Scientist: The target is an RNA-binding protein from Chitinophagaceae, and the sequence I have may be only one domain of it. Target sequence: MNIKVSNLNRLTTVQHLLNLFVPFGVVQSVKIVKKDITGRSQGTGYVKMDRFSGNSAINGLNYFRFMNFYIEVSEAPM
The binder is an antibody Fv, numbered sequentially along each chain, with H: for the heavy chain and L: for the light. Starting VH and VL: VH: EVQLQQSGPELVKPGASVKISCKASGYGSTQGDINWMKQSPEKSLEWIGEIDIEDGKTTDNQKFKAKATLTVDKSSSTAYMQLKSLTSEDSAVYYCARNLLRYWGQGTSVTVSS VL: DIVLTQSPASLAVSLGQRATISCRASESLVSNGKNRLQWYQQKPGQPPKVLIYAASKLESGVPARFSGSGSGTDFSLNIHPVEEDDIAMYFCQQNATEPFTFGGGTKLEIK

This is the structural model for those sequences.
Amino acid sequence: MNIKVSNLNRLTTVQHLLNLFVPFGVVQSVKIVKKDITGRSQGTGYVKMDRFSGNSAINGLNYFRFMNFYIEVSEAPM
Amino acid sequence: EVQLQQSGPELVKPGASVKISCKASGYGSTQGDINWMKQSPEKSLEWIGEIDIEDGKTTDNQKFKAKATLTVDKSSSTAYMQLKSLTSEDSAVYYCARNLLRYWGQGTSVTVSS
Amino acid sequence: DIVLTQSPASLAVSLGQRATISCRASESLVSNGKNRLQWYQQKPGQPPKVLIYAASKLESGVPARFSGSGSGTDFSLNIHPVEEDDIAMYFCQQNATEPFTFGGGTKLEIK
Repeated sequence: MNIKVSNLNRLTTVQHLLNLFVPFGVVQSVKIVKKDITGRSQGTGYVKMDRFSGNSAINGLNYFRFMNFYIEVSEAPM
Repeated sequence: EVQLQQSGPELVKPGASVKISCKASGYGSTQGDINWMKQSPEKSLEWIGEIDIEDGKTTDNQKFKAKATLTVDKSSSTAYMQLKSLTSEDSAVYYCARNLLRYWGQGTSVTVSS
Repeated sequence: DIVLTQSPASLAVSLGQRATISCRASESLVSNGKNRLQWYQQKPGQPPKVLIYAASKLESGVPARFSGSGSGTDFSLNIHPVEEDDIAMYFCQQNATEPFTFGGGTKLEIK
């Protein structure tokens, strides 16, 4: 399943997001969306996991306070 | 699984102070938020404030700033709320919650009686 | 502070029928493109249990007979069909602007 993470701190890295998700299961991929002009994150990332682990992560991390923001975690289209 | 365990009921006299605890367990017990709410019989739920477990920073409802002090012990994953100068108006059930009020503790009853 | 006004204060509904609870905010609850309203159920002696987040999204493990709708300042919780287990207090709550605030509650009974 593909998981969308929004309202991330703009300083959030791929490693931060990976570390946040690994307690729920095997992480297949992590990416953070970047703006062209600065290369900085726009506060959105995507995580791929199997469906069981992904549903567990969504339930555990939706509205989790991470790096001073309440992040939003939901299933995204592939 | 996220779980929040609050300390037991308190029966206290007017003018006293009480400190109630909220222990977080499960995923993210050393990070995230703890929010505190008051529920009295005659009023809706009221938000007291929040504390960040990782750095101890708080955001307080101005209405409760003189009444409640929020602290955290990160090593034990335990948040505390101290209520001071207690009056009968402070008699209520107090809740802690996480993930922006998605997971709630069982509540702590505080009864202020003369 | 944002005031949330719930109506009705109490509601009696026959089993299998539809219950509708209204929540009106004194100002818009839209923040970052989303309606920052949650709905809760609370039974006697228990903490509130979240049913709906972001005005319309069903919390995991909550029966699909609960639904939320509305935007901006006007929101509704809908329960259809009403079951005996639904006897409880229901609250709306906003997290668009601090301090977070709650509606006054609606008591649902079965008639």
Where on the target does it sit?

Colleague: On a patch made of helix residues (Asn19, Leu20, Pro23, Phe24, Ile58 to Leu61), strand residues (Tyr63 to Phe66, Tyr70, Glu72) and loop residues Asn7, Asn62 and Asn68. It is rich in aromatics, with one positive charge at Arg65 and one negative at Glu72. No binding was measured: both the structures and the effects we discuss come from a structure prediction model.

Scientist: The first round is H:p.Asn35Tyr, in CDR-H1. The asparagine hydrogen-bonds to target Tyr70. What's the binding verdict?

Colleague: Unfavorable: much weaker binding is predicted, so the parent sequence stays as it is. The model finds no dependable placement for the tyrosine variant, so there are no new contacts to read. Probably the larger aromatic ring doesn't fit where a compact amide did.

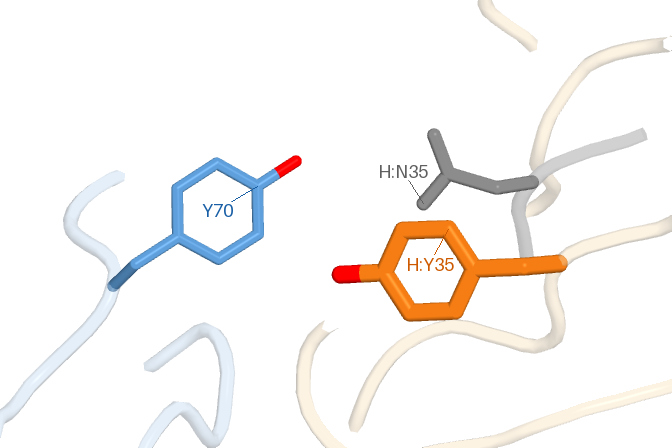
H:p.Asn35Tyr near target Tyr70, with the old side chain in gray, the new one in orange and the target in blue. These views use one predicted model apiece and draw its polar contacts as dashes; the text follows the consensus of the predictions, so the two can differ.

Scientist: Next, two replacements together: H:p.Tyr27Asp in CDR-H1 and L:p.Arg36Ile in CDR-L1. H:Tyr27 hydrogen-bonds to the backbone of target Leu20 and lies against Leu20, Pro23, Phe24, Leu61 and Phe64. L:Arg36 forms a salt bridge with target Glu72. Does the pair improve affinity?

Colleague: No, affinity is predicted to drop a long way, and neither change is kept. The complex can't be placed reliably. One swap puts a charge beside a greasy patch and the other removes a charge facing Glu72. Either could be the cause, and this round can't separate them.

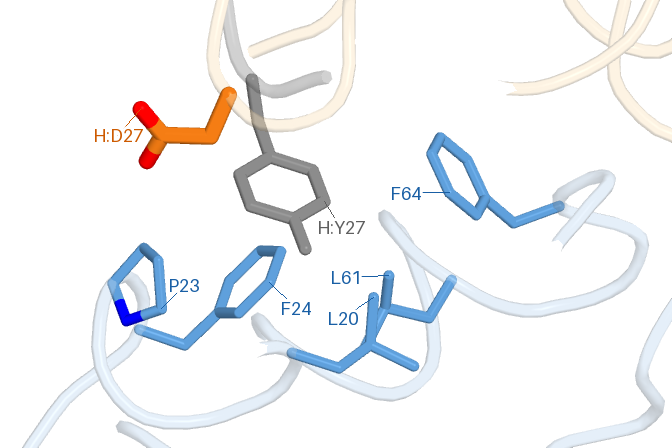
H:p.Tyr27Asp, laid onto the earlier design's pose, near target Leu20, Pro23, Phe24, Leu61 and Phe64.

Scientist: Characterise the effect of H:p.Gln31Asp, also in CDR-H1. The glutamine rests against target Phe64.

Colleague: Neutral: predicted binding is essentially unaltered, and the parent sequence keeps its glutamine. The aspartate still rests against Phe64. Nearby, H:Asp52 gains contact with target Arg65 and a hydrogen bond to Asn68, yet no overall benefit is predicted. This spot seems to tolerate either polar side chain.

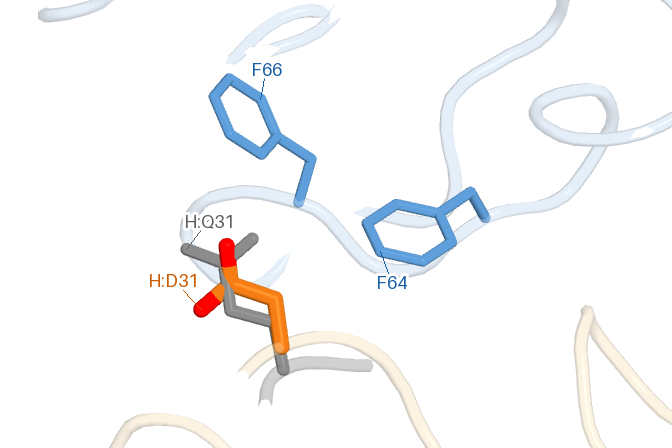
H:p.Gln31Asp near target Phe64 and Phe66.

Scientist: Now CDR-H3, with H:p.Leu100Asn. The leucine sits against target Tyr63 and Tyr70. Would you call the result a stronger or weaker binder?

Colleague: Weaker, and by a large margin in the prediction, so the leucine remains. No trustworthy arrangement comes out for the variant. A likely reason is that a polar amide is a poor substitute for a nonpolar side chain between two aromatic rings.

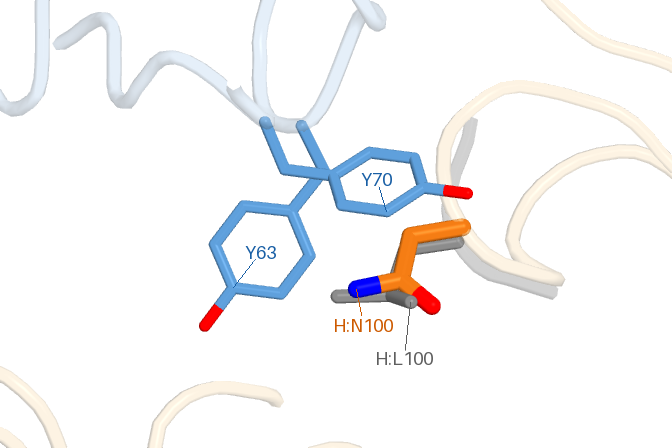
H:p.Leu100Asn near target Tyr63 and Tyr70.

Scientist: Back to position 27, with H:p.Tyr27Ser alone. The tyrosine still has its hydrogen bond to the Leu20 backbone and its broad contact with Leu20, Pro23, Phe24, Leu61 and Phe64. What's the verdict?

Colleague: Favorable: stronger binding is predicted, and H:Ser27 joins the parent sequence. The serine itself touches only Phe24. Elsewhere, the backbone of H:Gly32 now hydrogen-bonds to the backbone of target Arg65, while H:Asp52 packs against Arg65 and hydrogen-bonds to Asn68. Perhaps the smaller residue lets the neighboring parts sit closer, though that is only an inference.

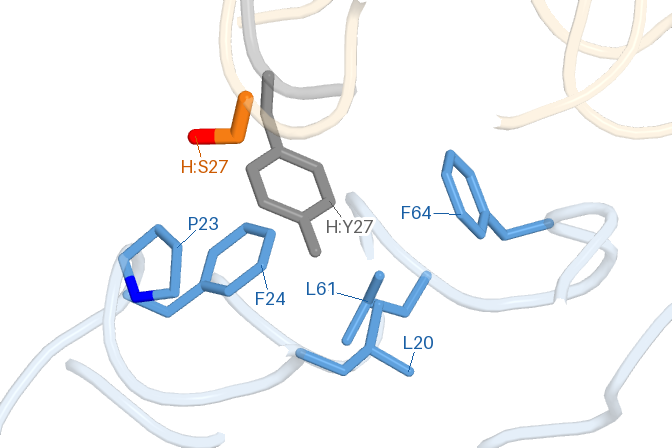
H:p.Tyr27Ser near target Leu20, Pro23, Phe24, Leu61 and Phe64.

Scientist: That brings up H:p.Asp52Ser in CDR-H2. The aspartate has a salt bridge and close packing with target Arg65, plus the hydrogen bond to Asn68. Does the serine improve affinity?

Colleague: No, affinity is predicted to drop, so the aspartate stays. The serine only grazes Arg65 and Asn68. It has no negative charge to pair with the arginine, which probably accounts for the loss.

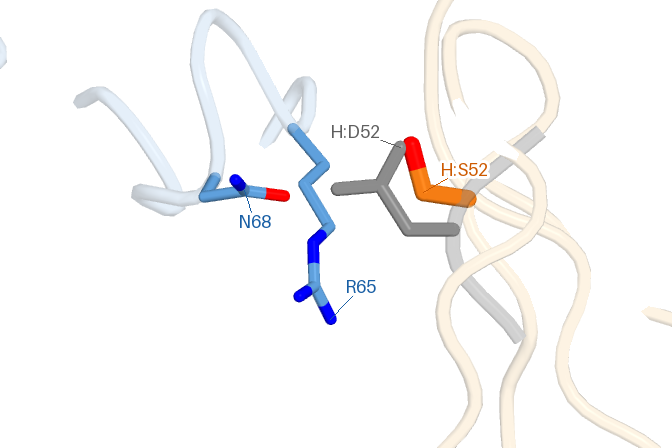
H:p.Asp52Ser near target Arg65 and Asn68.

Scientist: Another pair, in CDR-H3: H:p.Arg102Pro with H:p.Tyr103Ser. H:Arg102 hydrogen-bonds to the backbone of target Asn59 and Asn62 and packs against Asn62 and Tyr63. H:Tyr103 hydrogen-bonds to the Asn59 backbone. How does binding respond?

Colleague: Unfavourable: binding is predicted to suffer badly, and both original residues stay. The model can't position the variant with any certainty. Proline can't make the side-chain hydrogen bonds that arginine does, and serine is much shorter than tyrosine. Still, the two were changed together, so the blame can't be divided.

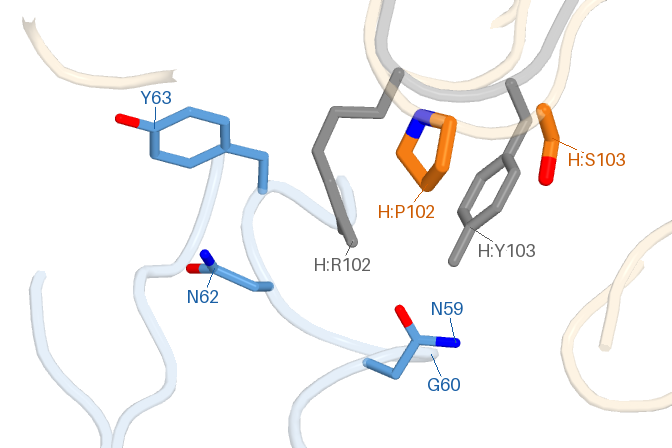
H:p.Arg102Pro and H:p.Tyr103Ser, laid onto the earlier design's pose, near target Asn59, Gly60, Asn62 and Tyr63.

Scientist: If H:p.Asn99Asp were made, stronger or weaker? That asparagine, also in CDR-H3, hydrogen-bonds to the backbone of target Gly60 and Asn62 and lies against Tyr63 and Phe64.

Colleague: Weaker, with a large predicted loss, and the parent sequence is unchanged. The interface is no longer resolved with confidence. The two side chains are close in size, so the added negative charge is the likeliest problem.

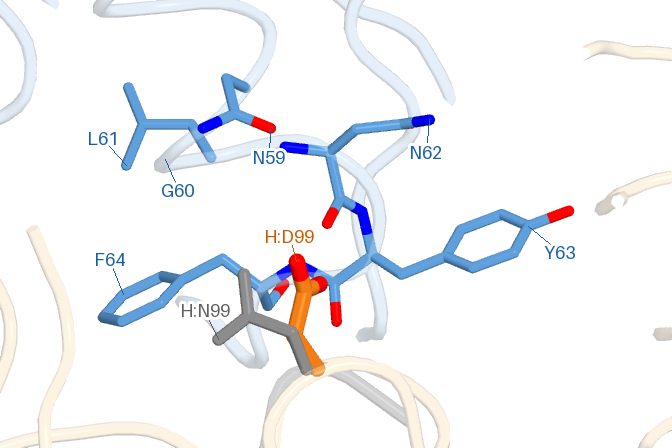
H:p.Asn99Asp, laid onto the earlier design's pose, near target Asn59, Gly60, Leu61, Asn62, Tyr63 and Phe64.

Scientist: On the light chain, L:p.Tyr53Leu is a framework replacement. The tyrosine packs against target Tyr63. What's the verdict there?

Colleague: Favorable: stronger binding is predicted, and L:Leu53 is carried forward. The leucine packs against the same Tyr63, so the listed contacts don't explain the gain. What they do show is that a nonpolar side chain without a ring can hold this spot.

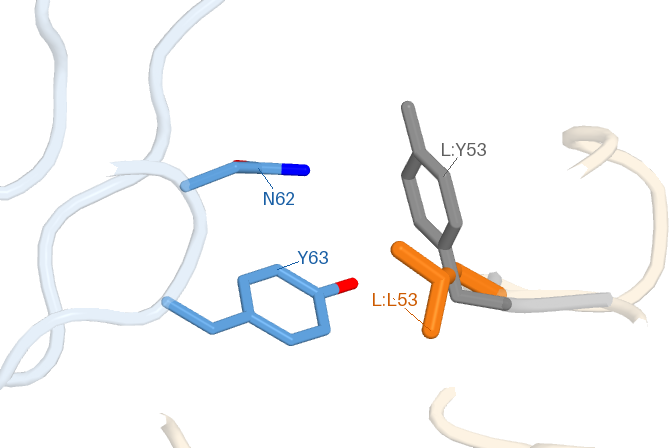
L:p.Tyr53Leu near target Asn62 and Tyr63.

Scientist: Next round: H:p.Gly28Asn in CDR-H1 with H:p.Leu101Gly in CDR-H3. H:Gly28 just brushes target Phe64, and H:Leu101 has no lasting contact with the target. Does affinity improve?

Colleague: No, a steep drop is predicted, and neither replacement is kept. The variant's pose is too uncertain to interpret. Since the old residues touched so little, lost contacts don't explain the result, and the pair leaves open which change matters.

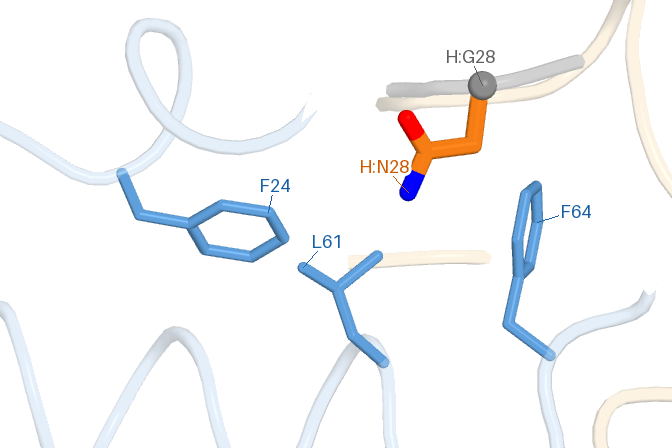
H:p.Gly28Asn, laid onto the earlier design's pose, near target Phe24, Leu61 and Phe64.

Scientist: Then take H:p.Leu101Gly by itself, remembering that the leucine makes no steady contact. What is its effect?

Colleague: Unfavourable: binding is predicted to suffer, though less than with the pair, and the leucine stays. The glycine doesn't touch the target either. The losses are elsewhere: H:Gln31 leaves Phe66, the H:Gly32 backbone hydrogen bond to Arg65 goes, and H:Asp52 no longer packs on Arg65. Leucine's bulk may support the loops from within.

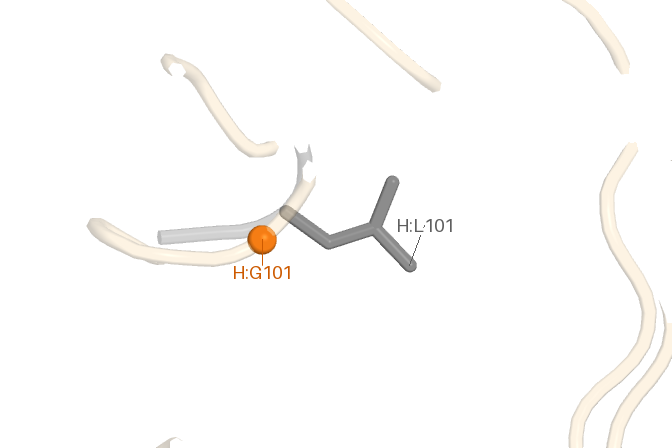
H:p.Leu101Gly, with no target residue close enough to be drawn.

Scientist: H:p.Gly28Asn returns, now with H:p.Ser27Pro. The serine skims target Pro23 and Phe24, and the glycine skims Phe64. Stronger or weaker?

Colleague: Stronger, by prediction, and both replacements enter the parent sequence. H:Pro27 now packs on Phe24 and H:Asn28 on Phe64. There is a cost: the H:Gly32 backbone bond to Arg65 disappears, as do H:Asp52's packing on Arg65 and its hydrogen bond to Asn68. Firmer contact with the two phenylalanines may outweigh that, but the credit belongs to the pair.

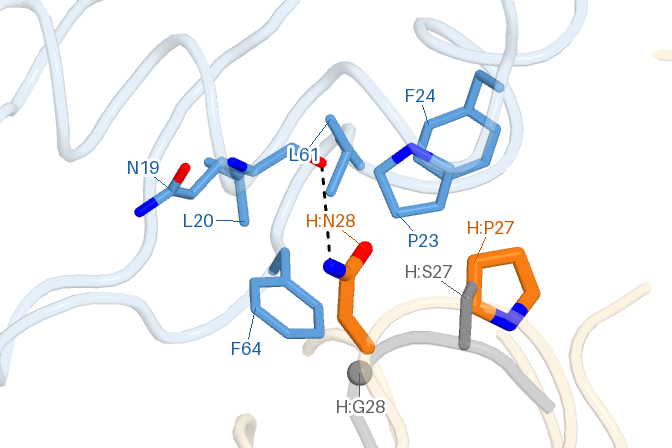
H:p.Gly28Asn and H:p.Ser27Pro near target Asn19, Leu20, Pro23, Phe24, Leu61 and Phe64.

Scientist: What's the verdict on H:p.Gly32Leu with H:p.Asn99Asp? H:Gly32 lightly touches target Phe64 and Arg65, and H:Asn99 still hydrogen-bonds to the backbone of Gly60 and Asn62 while packing on Tyr63 and Phe64.

Colleague: Unfavorable: far weaker binding is predicted, and both are dropped. Again no pose can be relied on. H:p.Asn99Asp was already damaging alone, so its charge is a sufficient explanation. Whether leucine at 32 adds harm is unknown.

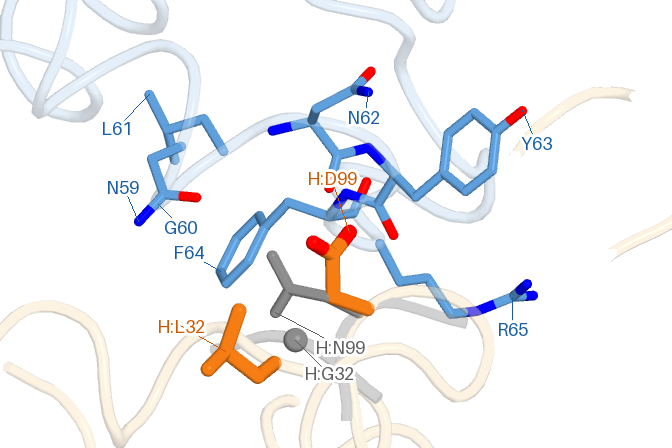
H:p.Asn99Asp and H:p.Gly32Leu, laid onto the earlier design's pose, near target Asn59, Gly60, Leu61, Asn62, Tyr63, Phe64 and Arg65.

Scientist: And H:p.Asn35Ile with H:p.Leu100Asp? The asparagine hydrogen-bonds to target Tyr70, and the leucine packs on Tyr63 and Tyr70. Is there a gain in affinity?

Colleague: No, affinity is predicted to fall sharply, and the parent sequence holds. The model offers no credible placement. Isoleucine can't hydrogen-bond through its side chain, and aspartate brings charge to an aromatic contact. Either could hurt, and their shares can't be separated.

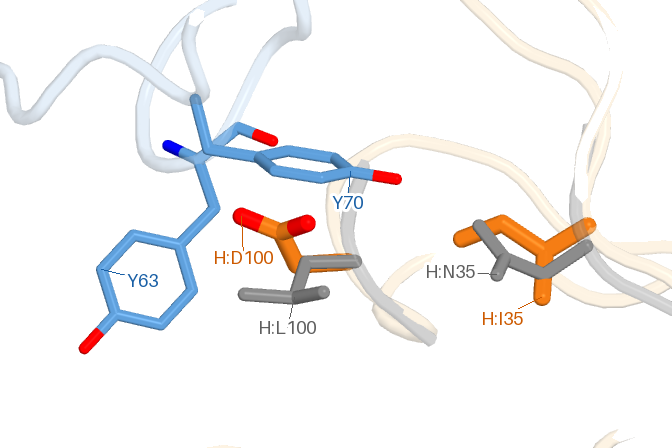
H:p.Leu100Asp and H:p.Asn35Ile, laid onto the earlier design's pose, near target Tyr63 and Tyr70.

Scientist: Turning to CDR-L1, how does L:p.Lys34Ala affect binding? The lysine packs on target Glu72 and forms a salt bridge with it.

Colleague: Unfavourable: binding is predicted to suffer heavily, so the lysine stays. The alanine has no steady contact with the target, and H:Glu50 also stops packing on Tyr70. Losing the positive charge opposite Glu72 is the probable cause.

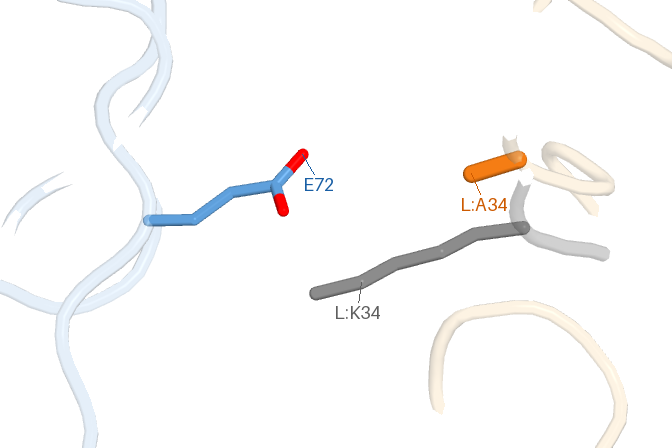
L:p.Lys34Ala near target Glu72.

Scientist: L:p.Arg36Lys keeps the charge beside it. The arginine has its own salt bridge with Glu72. Stronger or weaker?

Colleague: Neither; it is predicted to be comparable to before, and the arginine is retained. The lysine merely skirts Glu72. With L:Lys34 still in place, the remaining positive charge may be enough.

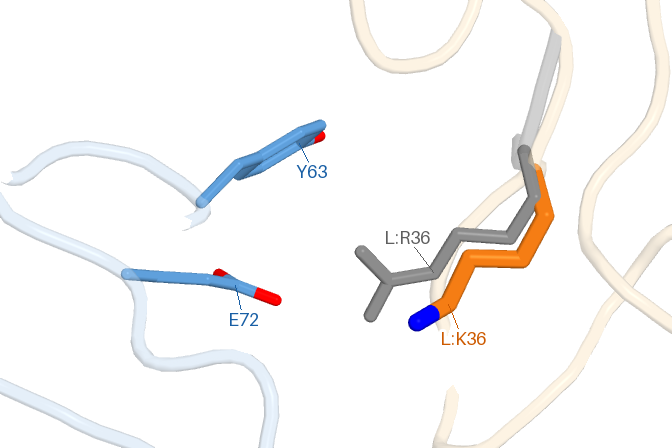
L:p.Arg36Lys near target Tyr63 and Glu72.

Scientist: So which design stands at the end?

Colleague: The one with H:Pro27, H:Asn28 and L:Leu53, predicted to bind far more strongly than the starting antibody. Final VH and VL: VH: EVQLQQSGPELVKPGASVKISCKASGPNSTQGDINWMKQSPEKSLEWIGEIDIEDGKTTDNQKFKAKATLTVDKSSSTAYMQLKSLTSEDSAVYYCARNLLRYWGQGTSVTVSS VL: DIVLTQSPASLAVSLGQRATISCRASESLVSNGKNRLQWYQQKPGQPPKVLILAASKLESGVPARFSGSGSGTDFSLNIHPVEEDDIAMYFCQQNATEPFTFGGGTKLEIK

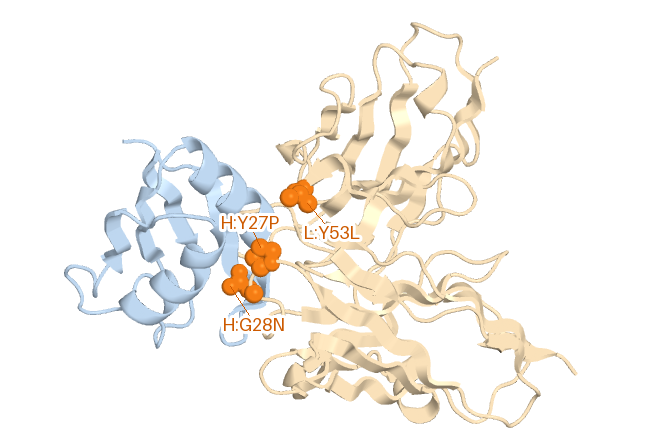
The whole final complex, with the target in pale blue, the binder in pale orange and the side chains that differ from the start as orange spheres.

Scientist: What does this target want from a binder, then?

Colleague: The predictions favor a nonpolar H:Leu100 against Tyr63 and Tyr70, since both polar versions fail, one of them in a pair. They favor neutral H:Asn99 at the Gly60 and Asn62 backbone, and not aspartate. H:Asn35 looks best kept for Tyr70: tyrosine fails there, as does isoleucine in a pair.

Charges should oppose the target's. H:Asp52 faces Arg65, as does H:Glu50, which was never varied. L:Lys34 faces Glu72, and at L:36 either arginine or lysine serves.

Near Phe24 and Phe64, a large aromatic at H:27 isn't needed. Serine improves on tyrosine, and proline with H:Asn28 does better still, while aspartate appears only in a failed pair. H:31 accepts glutamine or aspartate, and L:53 prefers leucine to tyrosine.

Keep H:Leu101 even though it doesn't touch the target. Be wary of changing H:Arg102 and H:Tyr103 together; their separate roles remain untested.